# Nanobody variants against small ribosomal subunit protein bS6

The target is small ribosomal subunit protein bS6 from Thermodesulfobacteriota.

Target sequence: MAEKLRKYETLFVIHPDHTDAKDEIVEKISQIIQQDGGEVLKQDDWGMRKLAYPIEKKRQGYYYLMEFAAPAQTPPKLEQTFRIDERIMRFIVVKLDEKYEPETLAA

Starting nanobody, numbered sequentially rather than by an antibody scheme: EVQLVESGGGLVQPGRSLTLSCAASGSIYSKGYIGWYRQAPGKQRELVAAINDRGTYYADSVKGRFTISRDNAKNSIYLQMNSLRPEDTALYYCARELFLDAPPTYWGQGTQVTVSS

Predicted complex (target, then binder):
């Protein structure tokens, strides 16, 4: 029986002095999702943007959006990963749908 | 499924009031901002008002005339538009943004408001 997947999104903001770590951070988040049996559904690289208010005395950050499917235990793991990573200035994880059923898998 | 469904638009005379409603999926209602954007003919879409669990935000052009509110039991957001003017004529969109300094992640289909004699 397949594990129940739910649909989520996350937006995180990378410190402007650490944008070279973007691919590493995205890969780390993706691996956590995949190890729990989930999948990344969509990624939007929004790039460097001005913050509405300063964070850690910076006025910009690098914004990255991911939509993913995962079981219910995955969002807390992502949130903990973001909290301990000093390169992450701001984040949010939101459940989009209680049910996610992937399309028919061919191979 | 993520949904934002607007209603309440119509034709009204200047000086009158109208209330717009936006029904949101419960999943996106509880996190981030839900707000109203409008697009008048030939103009860019502009933020009118937004609300989250901590506060409200209004464009200067509508402060004192428009009020945004929420009904958590119905996962709904309302825009009370008072003292309507012809320049408020626009297509009004409900939208969700995770941070106010980021683009909306979801949009409704829009509801037309026309203010005319």
């Amino acid at each position: 029986m397949a594990e129940k997947l739910r649909k989520y999104e996350t937006l995180f903001v990378i410190h402007p002095d650490h944008t070279d770590a973007k691919d590493e951070i995205v890969e780390k988040i993706s691996q956590i999702i995949q190890q729990d049996g989930g999948e990344v559904l969509k990624q939007d690289d929004w790039g460097m943007r001005k913050l509405a208010y300063p964070i850690e005395k910076k006025r910009q950050g690098y914004y990255y959006l991911m939509e993913f499917a995962a079981p219910a235990q995955t969002p807390p793991k992502l949130e903990q990963t973001f909290r301990i990573d000093e390169r992450i200035m701001r984040f949010i994880v939101v459940k989009l749908d209680e049910k996610y059923e992937p399309e028919t898998l061919a191979a | 499924e993520v949904q934002l469904v607007e209603s309440g638009g119509g034709l009204v005379q200047p000086g009158r009031s109208l209330t717009l409603s936006c029904a949101a999926s419960g999943s996106i209602y509880s996190k981030g901002y839900i707000g109203w954007y409008r697009q008048a003919p030939g103009k860019q879409r502009e933020l009118v008002a937004a609300i989250n669990d901590r506060g409200t935000y209004y464009a200067d052009s509508v402060k004192g005339r428009f009020t945004i509110s929420r009904d958590n039991a119905k996962n709904s957001i309302y825009l009370q538009m008072n003292s309507l003017r012809p320049e408020d004529t626009a297509l009004y969109y409900c939208a969700r943004e995770l941070f106010l300094d980021a683009p909306p992640t979801y949009w409704g289909q829009g509801t037309q408001v026309t203010v005319s004699s």

All structures and binding effects described here come from computation, and none has been measured.

## Arg96Met

What happens when methionine replaces Arg96 in the binder's CDR3?

Result: Predicted affinity decreases sharply. Arg96 forms a salt bridge with Glu9 on a target strand, whereas the variant has no reliable modelled pose. Methionine is long but uncharged, so the lost charge pairing is a likely cause. The starting design remains the template, the best design so far.

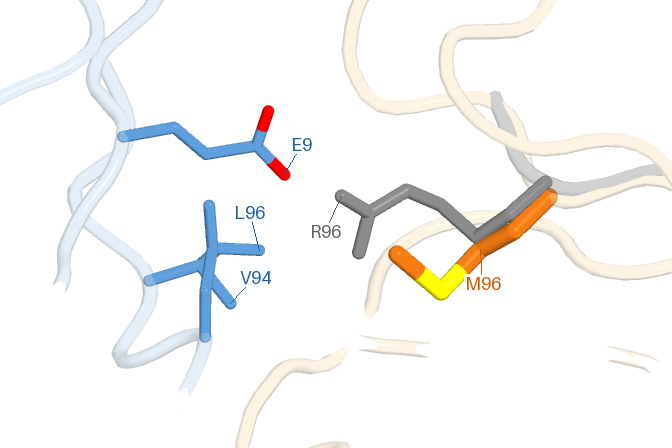
Arg96Met laid onto the template's pose, with the old side chain gray, the new one orange, and target Glu9, Val94 and Leu96 blue. Only one of the repeated predictions is pictured each time, with dashes for its possible hydrogen bonds; only those that persist from model to model count as bonds in the text.

## Phe99Ala

How does shortening the binder's CDR3 residue Phe99 to alanine affect binding?

Result: The substitution is predicted to weaken binding greatly. The phenyl ring rests against target Leu11, Val13, Arg90, Phe91 and Ile92, a largely hydrophobic patch of sheet. A methyl group probably cannot cover this surface, and the variant cannot be placed with confidence.

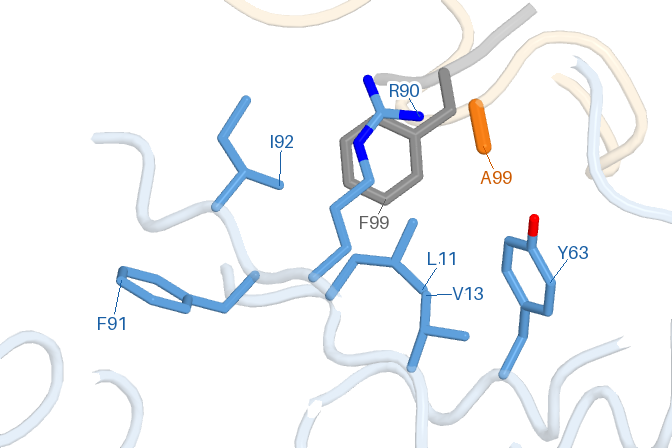
Phe99Ala beside target Leu11, Val13, Arg90, Phe91 and Ile92.

## Lys31Arg

Does it matter whether lysine or arginine occupies position 31 in the binder's CDR1?

Result: Predicted affinity increases with arginine. Lys31 touches target Ile92 and Val94, while Arg31 touches only Ile92, so its own contacts do not explain the gain.

Adjustments elsewhere may contribute. Binder Leu98 reaches target Val94 and binder Thr105 hydrogen-bonds to target Glu9, although binder Ser27 and Asp101 give up some contacts. This variant becomes the template.

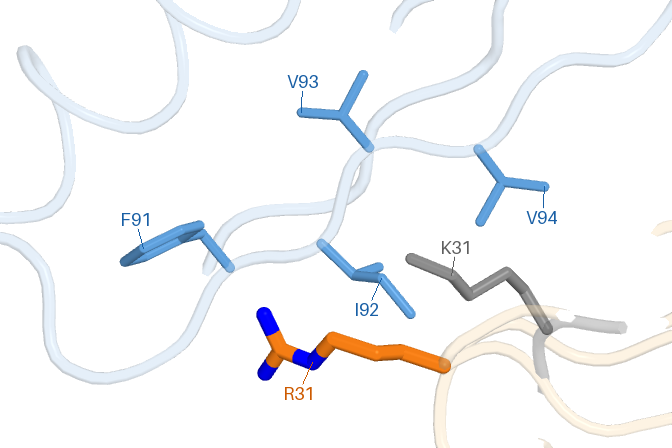
Lys31Arg near target Phe91, Ile92, Val93 and Val94.

## Gly32Glu

What follows from placing glutamate at the binder's Gly32, also in CDR1?

Result: The change is predicted to be strongly deleterious. Gly32 only grazes target Ile92 and Val94, and no dependable pose emerges with glutamate. The added side chain may crowd these hydrophobic residues or bury a charge without a partner.

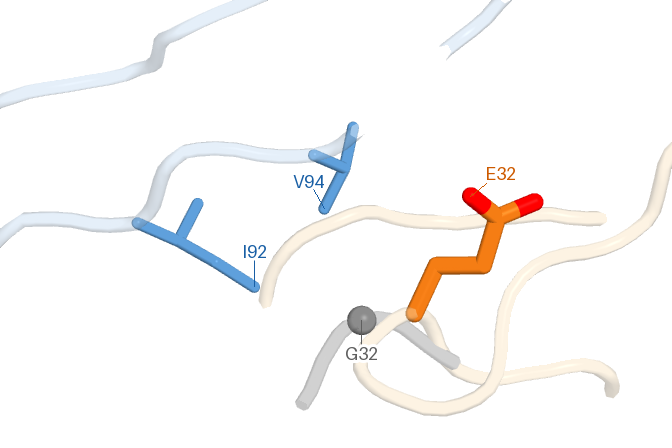
Gly32Glu next to target Ile92 and Val94.

## Asp101Glu

What does lengthening Asp101 to glutamate do in the binder's CDR3?

Result: Predicted affinity decreases steeply. Asp101 lies against target Ala52 and forms a salt bridge with target Arg90. Glutamate keeps the charge, yet the variant's placement is uncertain, suggesting that the carboxylate must sit at aspartate's shorter distance from the backbone.

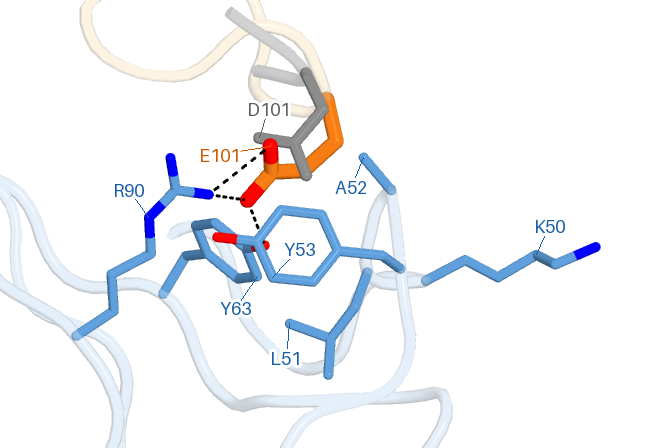
Asp101Glu with target Leu51, Ala52, Tyr63 and Arg90.

## Arg31Ile

How does the binder fare with branched, nonpolar isoleucine in place of Arg31?

Result: Isoleucine is predicted to weaken binding. The side chain's contact moves from target Ile92 to Val94. Binder Ser27 gains contacts with target Leu96, but binder Leu98 leaves target Val94 and binder Thr105 loses its hydrogen bond to target Glu9. Both lost contacts arrived with Arg31, which hints that arginine helps seat CDR3.

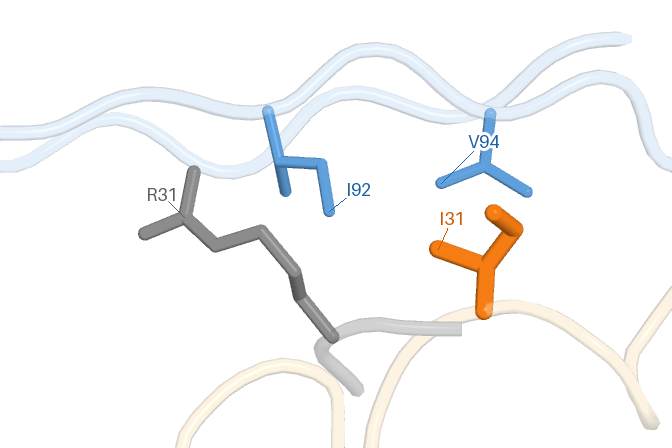
Arg31Ile near target Ile92 and Val94, with the template laid onto the variant's pose.

## Arg31Leu

And what if leucine replaces the binder's Arg31?

Result: A large decrease in affinity is predicted. Arginine's contact with target Ile92 gives way to a complex too uncertain to interpret. Losing the long, polar side chain may matter, but the contacts do not show why leucine costs more than isoleucine.

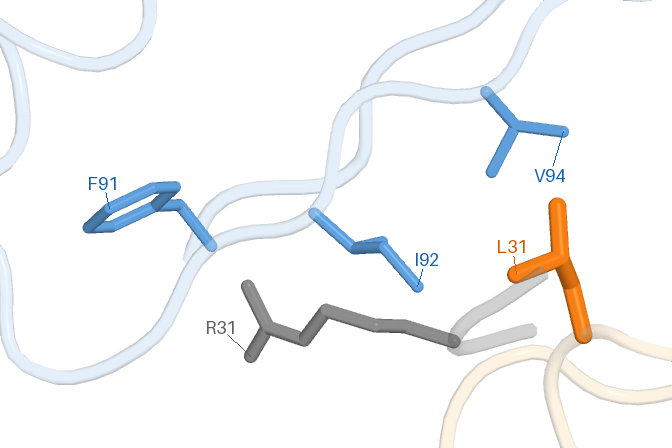
Arg31Leu beside target Phe91, Ile92 and Val94.

## Ala102Thr

What is the effect of threonine in place of Ala102 in the binder's CDR3?

Result: The substitution is predicted to strengthen binding greatly. Alanine only brushes target Leu11 and Trp46, whereas threonine sits against both and against target Tyr63. Its larger, branched side chain plausibly fills space that alanine leaves empty.

Farther away, binder Glu1 gains a hydrogen bond to target Asp97, and binder Ser25 and Gly26 bond to the backbone of target Leu96. The template now carries Lys31Arg + Ala102Thr.

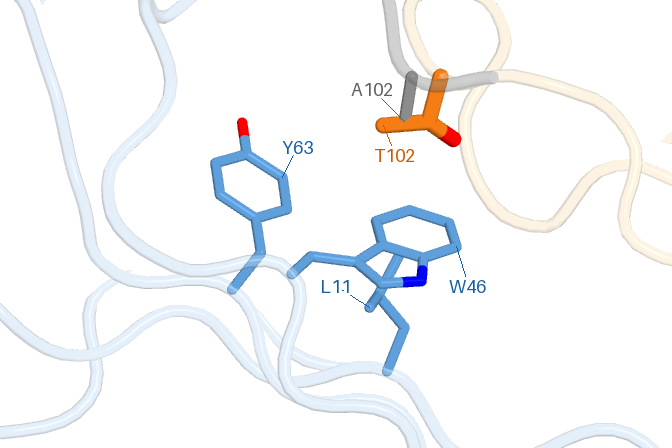
Ala102Thr among target Leu11, Trp46 and Tyr63.

## Arg31Leu with Thr102 present

How does leucine at binder position 31 behave in this template?

Result: It is again predicted to be strongly deleterious. Here Arg31 hydrogen-bonds to the backbone of target Phe91 and touches target Ile92. Leucine's side chain cannot make that bond and meets target Leu96 instead. Binder Ser25, Gly26 and Ser27 lose their hydrogen bonds to the target backbone, suggesting that CDR1 shifts. A regained salt bridge between binder Arg96 and target Glu9 does not appear to compensate.

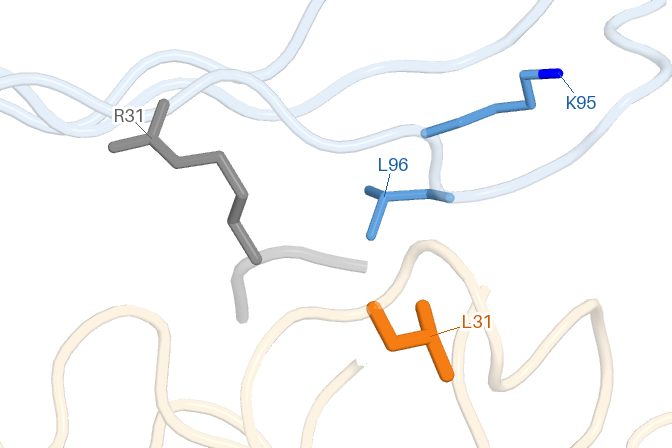
Arg31Leu near target Lys95 and Leu96, with the template laid onto the variant's pose.

## Asp101Thr

What happens when the binder's Asp101 becomes uncharged threonine?

Result: Predicted affinity decreases greatly. Aspartate hydrogen-bonds to the backbone of target Ala52 and pairs with target Arg90. Threonine cannot form the salt bridge, and no trustworthy pose is found. Together with the glutamate variant, this suggests that both charge and length matter.

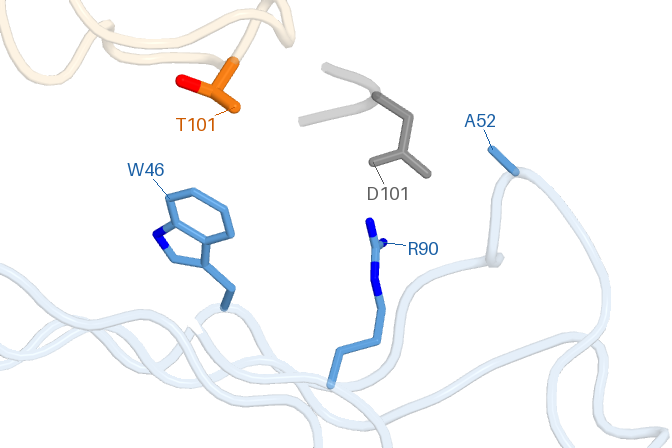
Asp101Thr laid onto the template's pose, near target Trp46, Ala52 and Arg90.

## Pro103Leu

How does leucine compare with Pro103 in the binder's CDR3?

Result: Leucine is predicted to weaken binding severely. Proline rests on the aromatic side chain of target Trp46, while the variant has no well-defined placement. Proline's ring also restricts the backbone, so leucine may sacrifice both a compact fit and the shape of the loop.

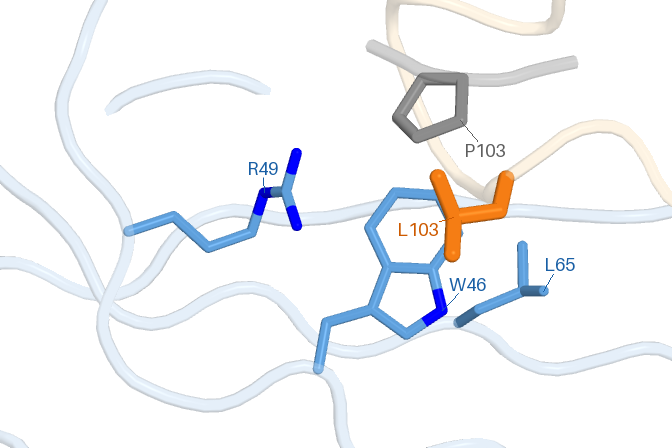
Pro103Leu laid onto the template's pose, near target Trp46, Arg49 and Leu65.

## Phe99Tyr

What does adding a hydroxyl to the binder's Phe99, making tyrosine, change?

Result: The effect is predicted to be highly deleterious. In this template the ring contacts target Leu11, Arg90, Phe91 and Ile92, and with tyrosine the binding mode is unresolved. The patch may offer the hydroxyl neither room nor a hydrogen-bond partner.

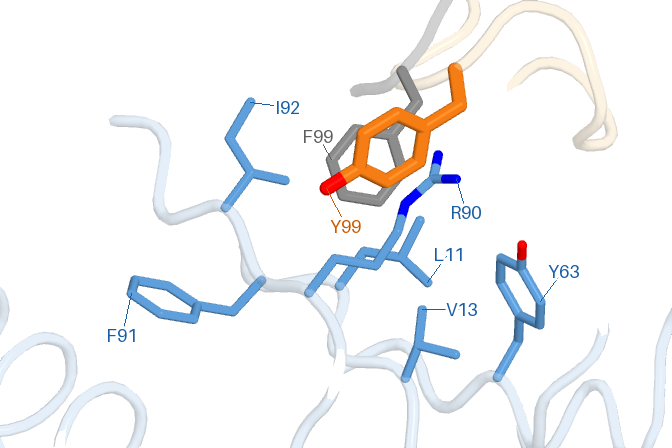
Phe99Tyr beside target Leu11, Val13, Arg90, Phe91 and Ile92.

## Arg31Lys

What if binder position 31 returns to lysine now that Thr102 is present?

Result: Predicted affinity decreases sharply. Lysine keeps the contact with target Ile92 and forms a salt bridge with target Glu79, but lacks arginine's bond to the backbone of target Phe91. Binder Glu1, Ser25 and Gly26 lose hydrogen bonds too, while binder Arg96 regains target Glu9. Arginine's contribution therefore seems to involve its reach and hydrogen-bonding geometry, beyond positive charge alone.

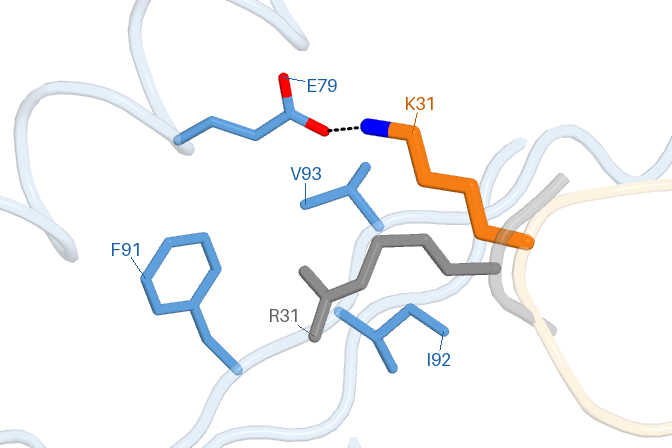
Arg31Lys with target Glu79, Phe91, Ile92 and Val93.

## Phe99Leu

How does aliphatic leucine perform in place of the binder's Phe99?

Result: It is predicted to weaken binding greatly. Phenylalanine spans target Leu11 and the strand from Arg90 to Ile92, but the leucine variant yields no credible pose. With alanine and tyrosine also disfavored, the site appears to prefer a flat, wholly nonpolar ring.

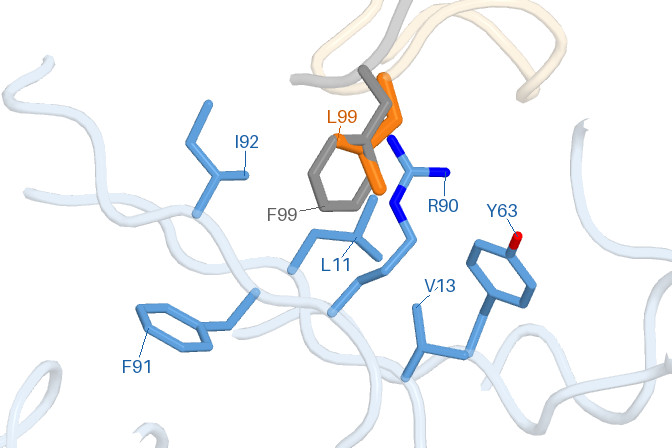
Phe99Leu near target Leu11, Val13, Arg90, Phe91 and Ile92.

## Pro103Met

What does flexible methionine do in place of the binder's Pro103?

Result: Methionine is predicted to be strongly deleterious. Proline's contact with target Trp46 has no clear counterpart, since the variant cannot be positioned reliably. Neither a branched nor an unbranched hydrophobic residue replaces it, which supports a role for proline's shape or rigidity.

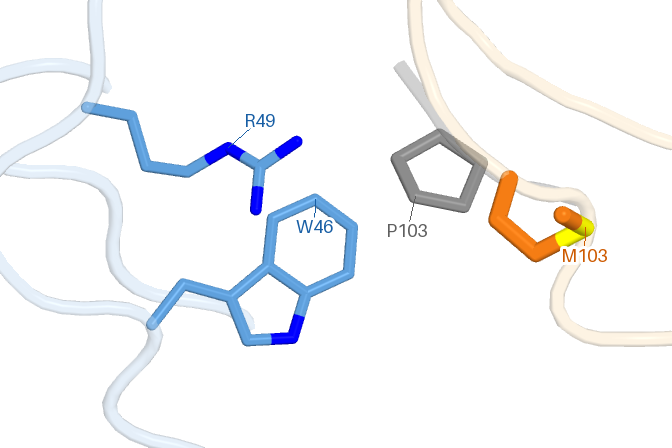
Pro103Met laid onto the template's pose, beside target Trp46 and Arg49.

## Leu98Trp

What comes of enlarging Leu98 to tryptophan in the binder's CDR3?

Result: Predicted affinity decreases by a wide margin. Leucine nestles among target Glu9, Leu11, Ile92 and Val94, and the variant lacks a convincing pose. The rigid indole is probably too bulky for a space that leucine already fills.

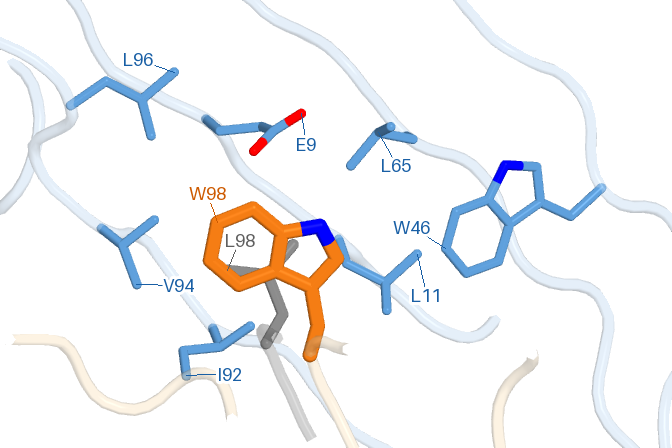
Leu98Trp among target Glu9, Leu11, Ile92 and Val94.

## Ser30Trp

How does tryptophan at Ser30 in the binder's CDR1 affect the complex?

Result: The substitution is predicted to weaken binding severely. Serine makes only glancing contact with target Val94, and tryptophan finds no consistent partner. Binder Ser25, Gly26 and Ser27 lose their hydrogen bonds to the backbone of target Lys95 and Leu96. That loss seems to outweigh added salt bridges from binder Arg31 and Arg96 to target Glu79 and Glu9, respectively.

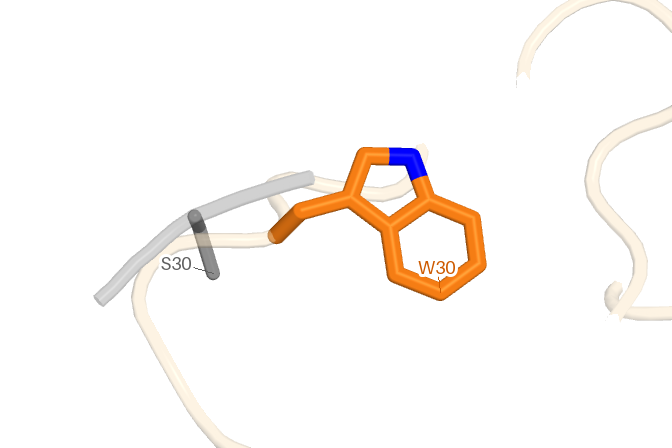
Ser30Trp, with the template laid onto the variant's pose and no target residue close enough to draw.

## Ser30Gln

What about polar glutamine in place of the binder's Ser30?

Result: Predicted affinity again decreases greatly. Serine's light touch on target Val94 is replaced by no lasting contact, and the same hydrogen bonds from binder residues 25 to 27 disappear. Binder Arg31 gains a bond to the backbone of target Val93, and binder Arg96 pairs with target Glu9. Two chemically different, larger residues act alike, so a small side chain may help CDR1 hold its shape.

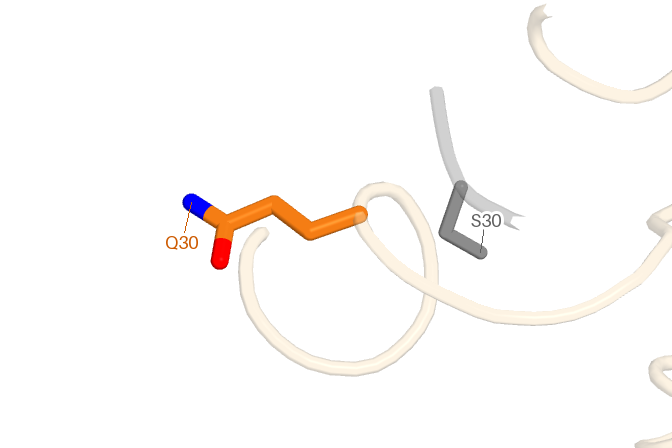
Ser30Gln, with the template laid onto the variant's pose and no target residue within drawing distance.

## Gly26Tyr

What happens when tyrosine replaces Gly26 in the binder's CDR1?

Result: The change is predicted to be highly deleterious. Gly26 shares a backbone-to-backbone hydrogen bond with target Leu96, which tyrosine merely skims. Binder Glu1, Val2 and Ser25 also lose contacts with target Leu96 or Asp97, although binder Arg96 regains target Glu9. Glycine's small size and backbone freedom probably let the chains approach closely.

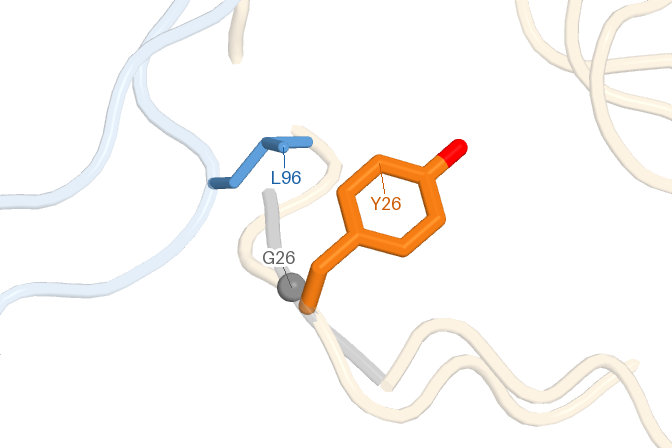
Gly26Tyr near target Leu96, with the template laid onto the variant's pose.

## Lys31Arg + Ala102Thr

The best design of the series carries Lys31Arg + Ala102Thr. Its predicted affinity is far higher than that of the starting nanobody, and its interface is modelled with confidence.

Final sequence: EVQLVESGGGLVQPGRSLTLSCAASGSIYSRGYIGWYRQAPGKQRELVAAINDRGTYYADSVKGRFTISRDNAKNSIYLQMNSLRPEDTALYYCARELFLDTPPTYWGQGTQVTVSS

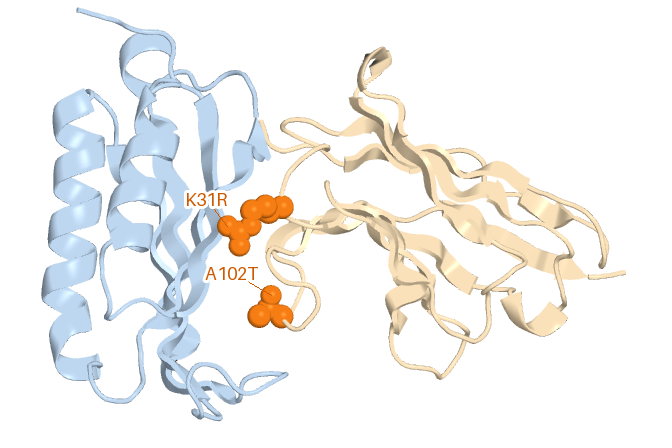
The whole final complex, with the target pale blue, the binder pale orange and the Lys31Arg + Ala102Thr side chains as orange spheres.

## What this target wants from a binder

The predictions favor a CDR3 that fits the target's sheet closely. Binder Leu98 and Phe99 cover the patch around target Leu11 and Ile92 with a medium aliphatic side chain and a nonpolar ring. Beside target Trp46, the preferred binder residues are small, branched Thr102 and rigid Pro103. Binder Asp101 supplies a short acid for target Arg90, while binder Thr105 and Tyr106, neither varied here, hydrogen-bond to target Glu9 and Glu67.

In CDR1, the predictions favor arginine at 31, reaching the backbone of target Phe91, and small residues at 26, 30 and 32. Hydrogen bonds from binder residues 25 to 27 to the backbone of target Lys95 and Leu96 appear worth preserving. Binder Arg96 is preferred over methionine in the starting design, although its salt bridge is absent from the final model.

The predictions disfavor added bulk at binder positions 26, 30, 32 and 98, and trading backbone hydrogen bonds for extra salt bridges. Even conservative replacements of the binder's Arg31, Phe99 or Asp101 are expected to weaken binding, so the exact shape of these side chains appears to matter as well as their chemical class.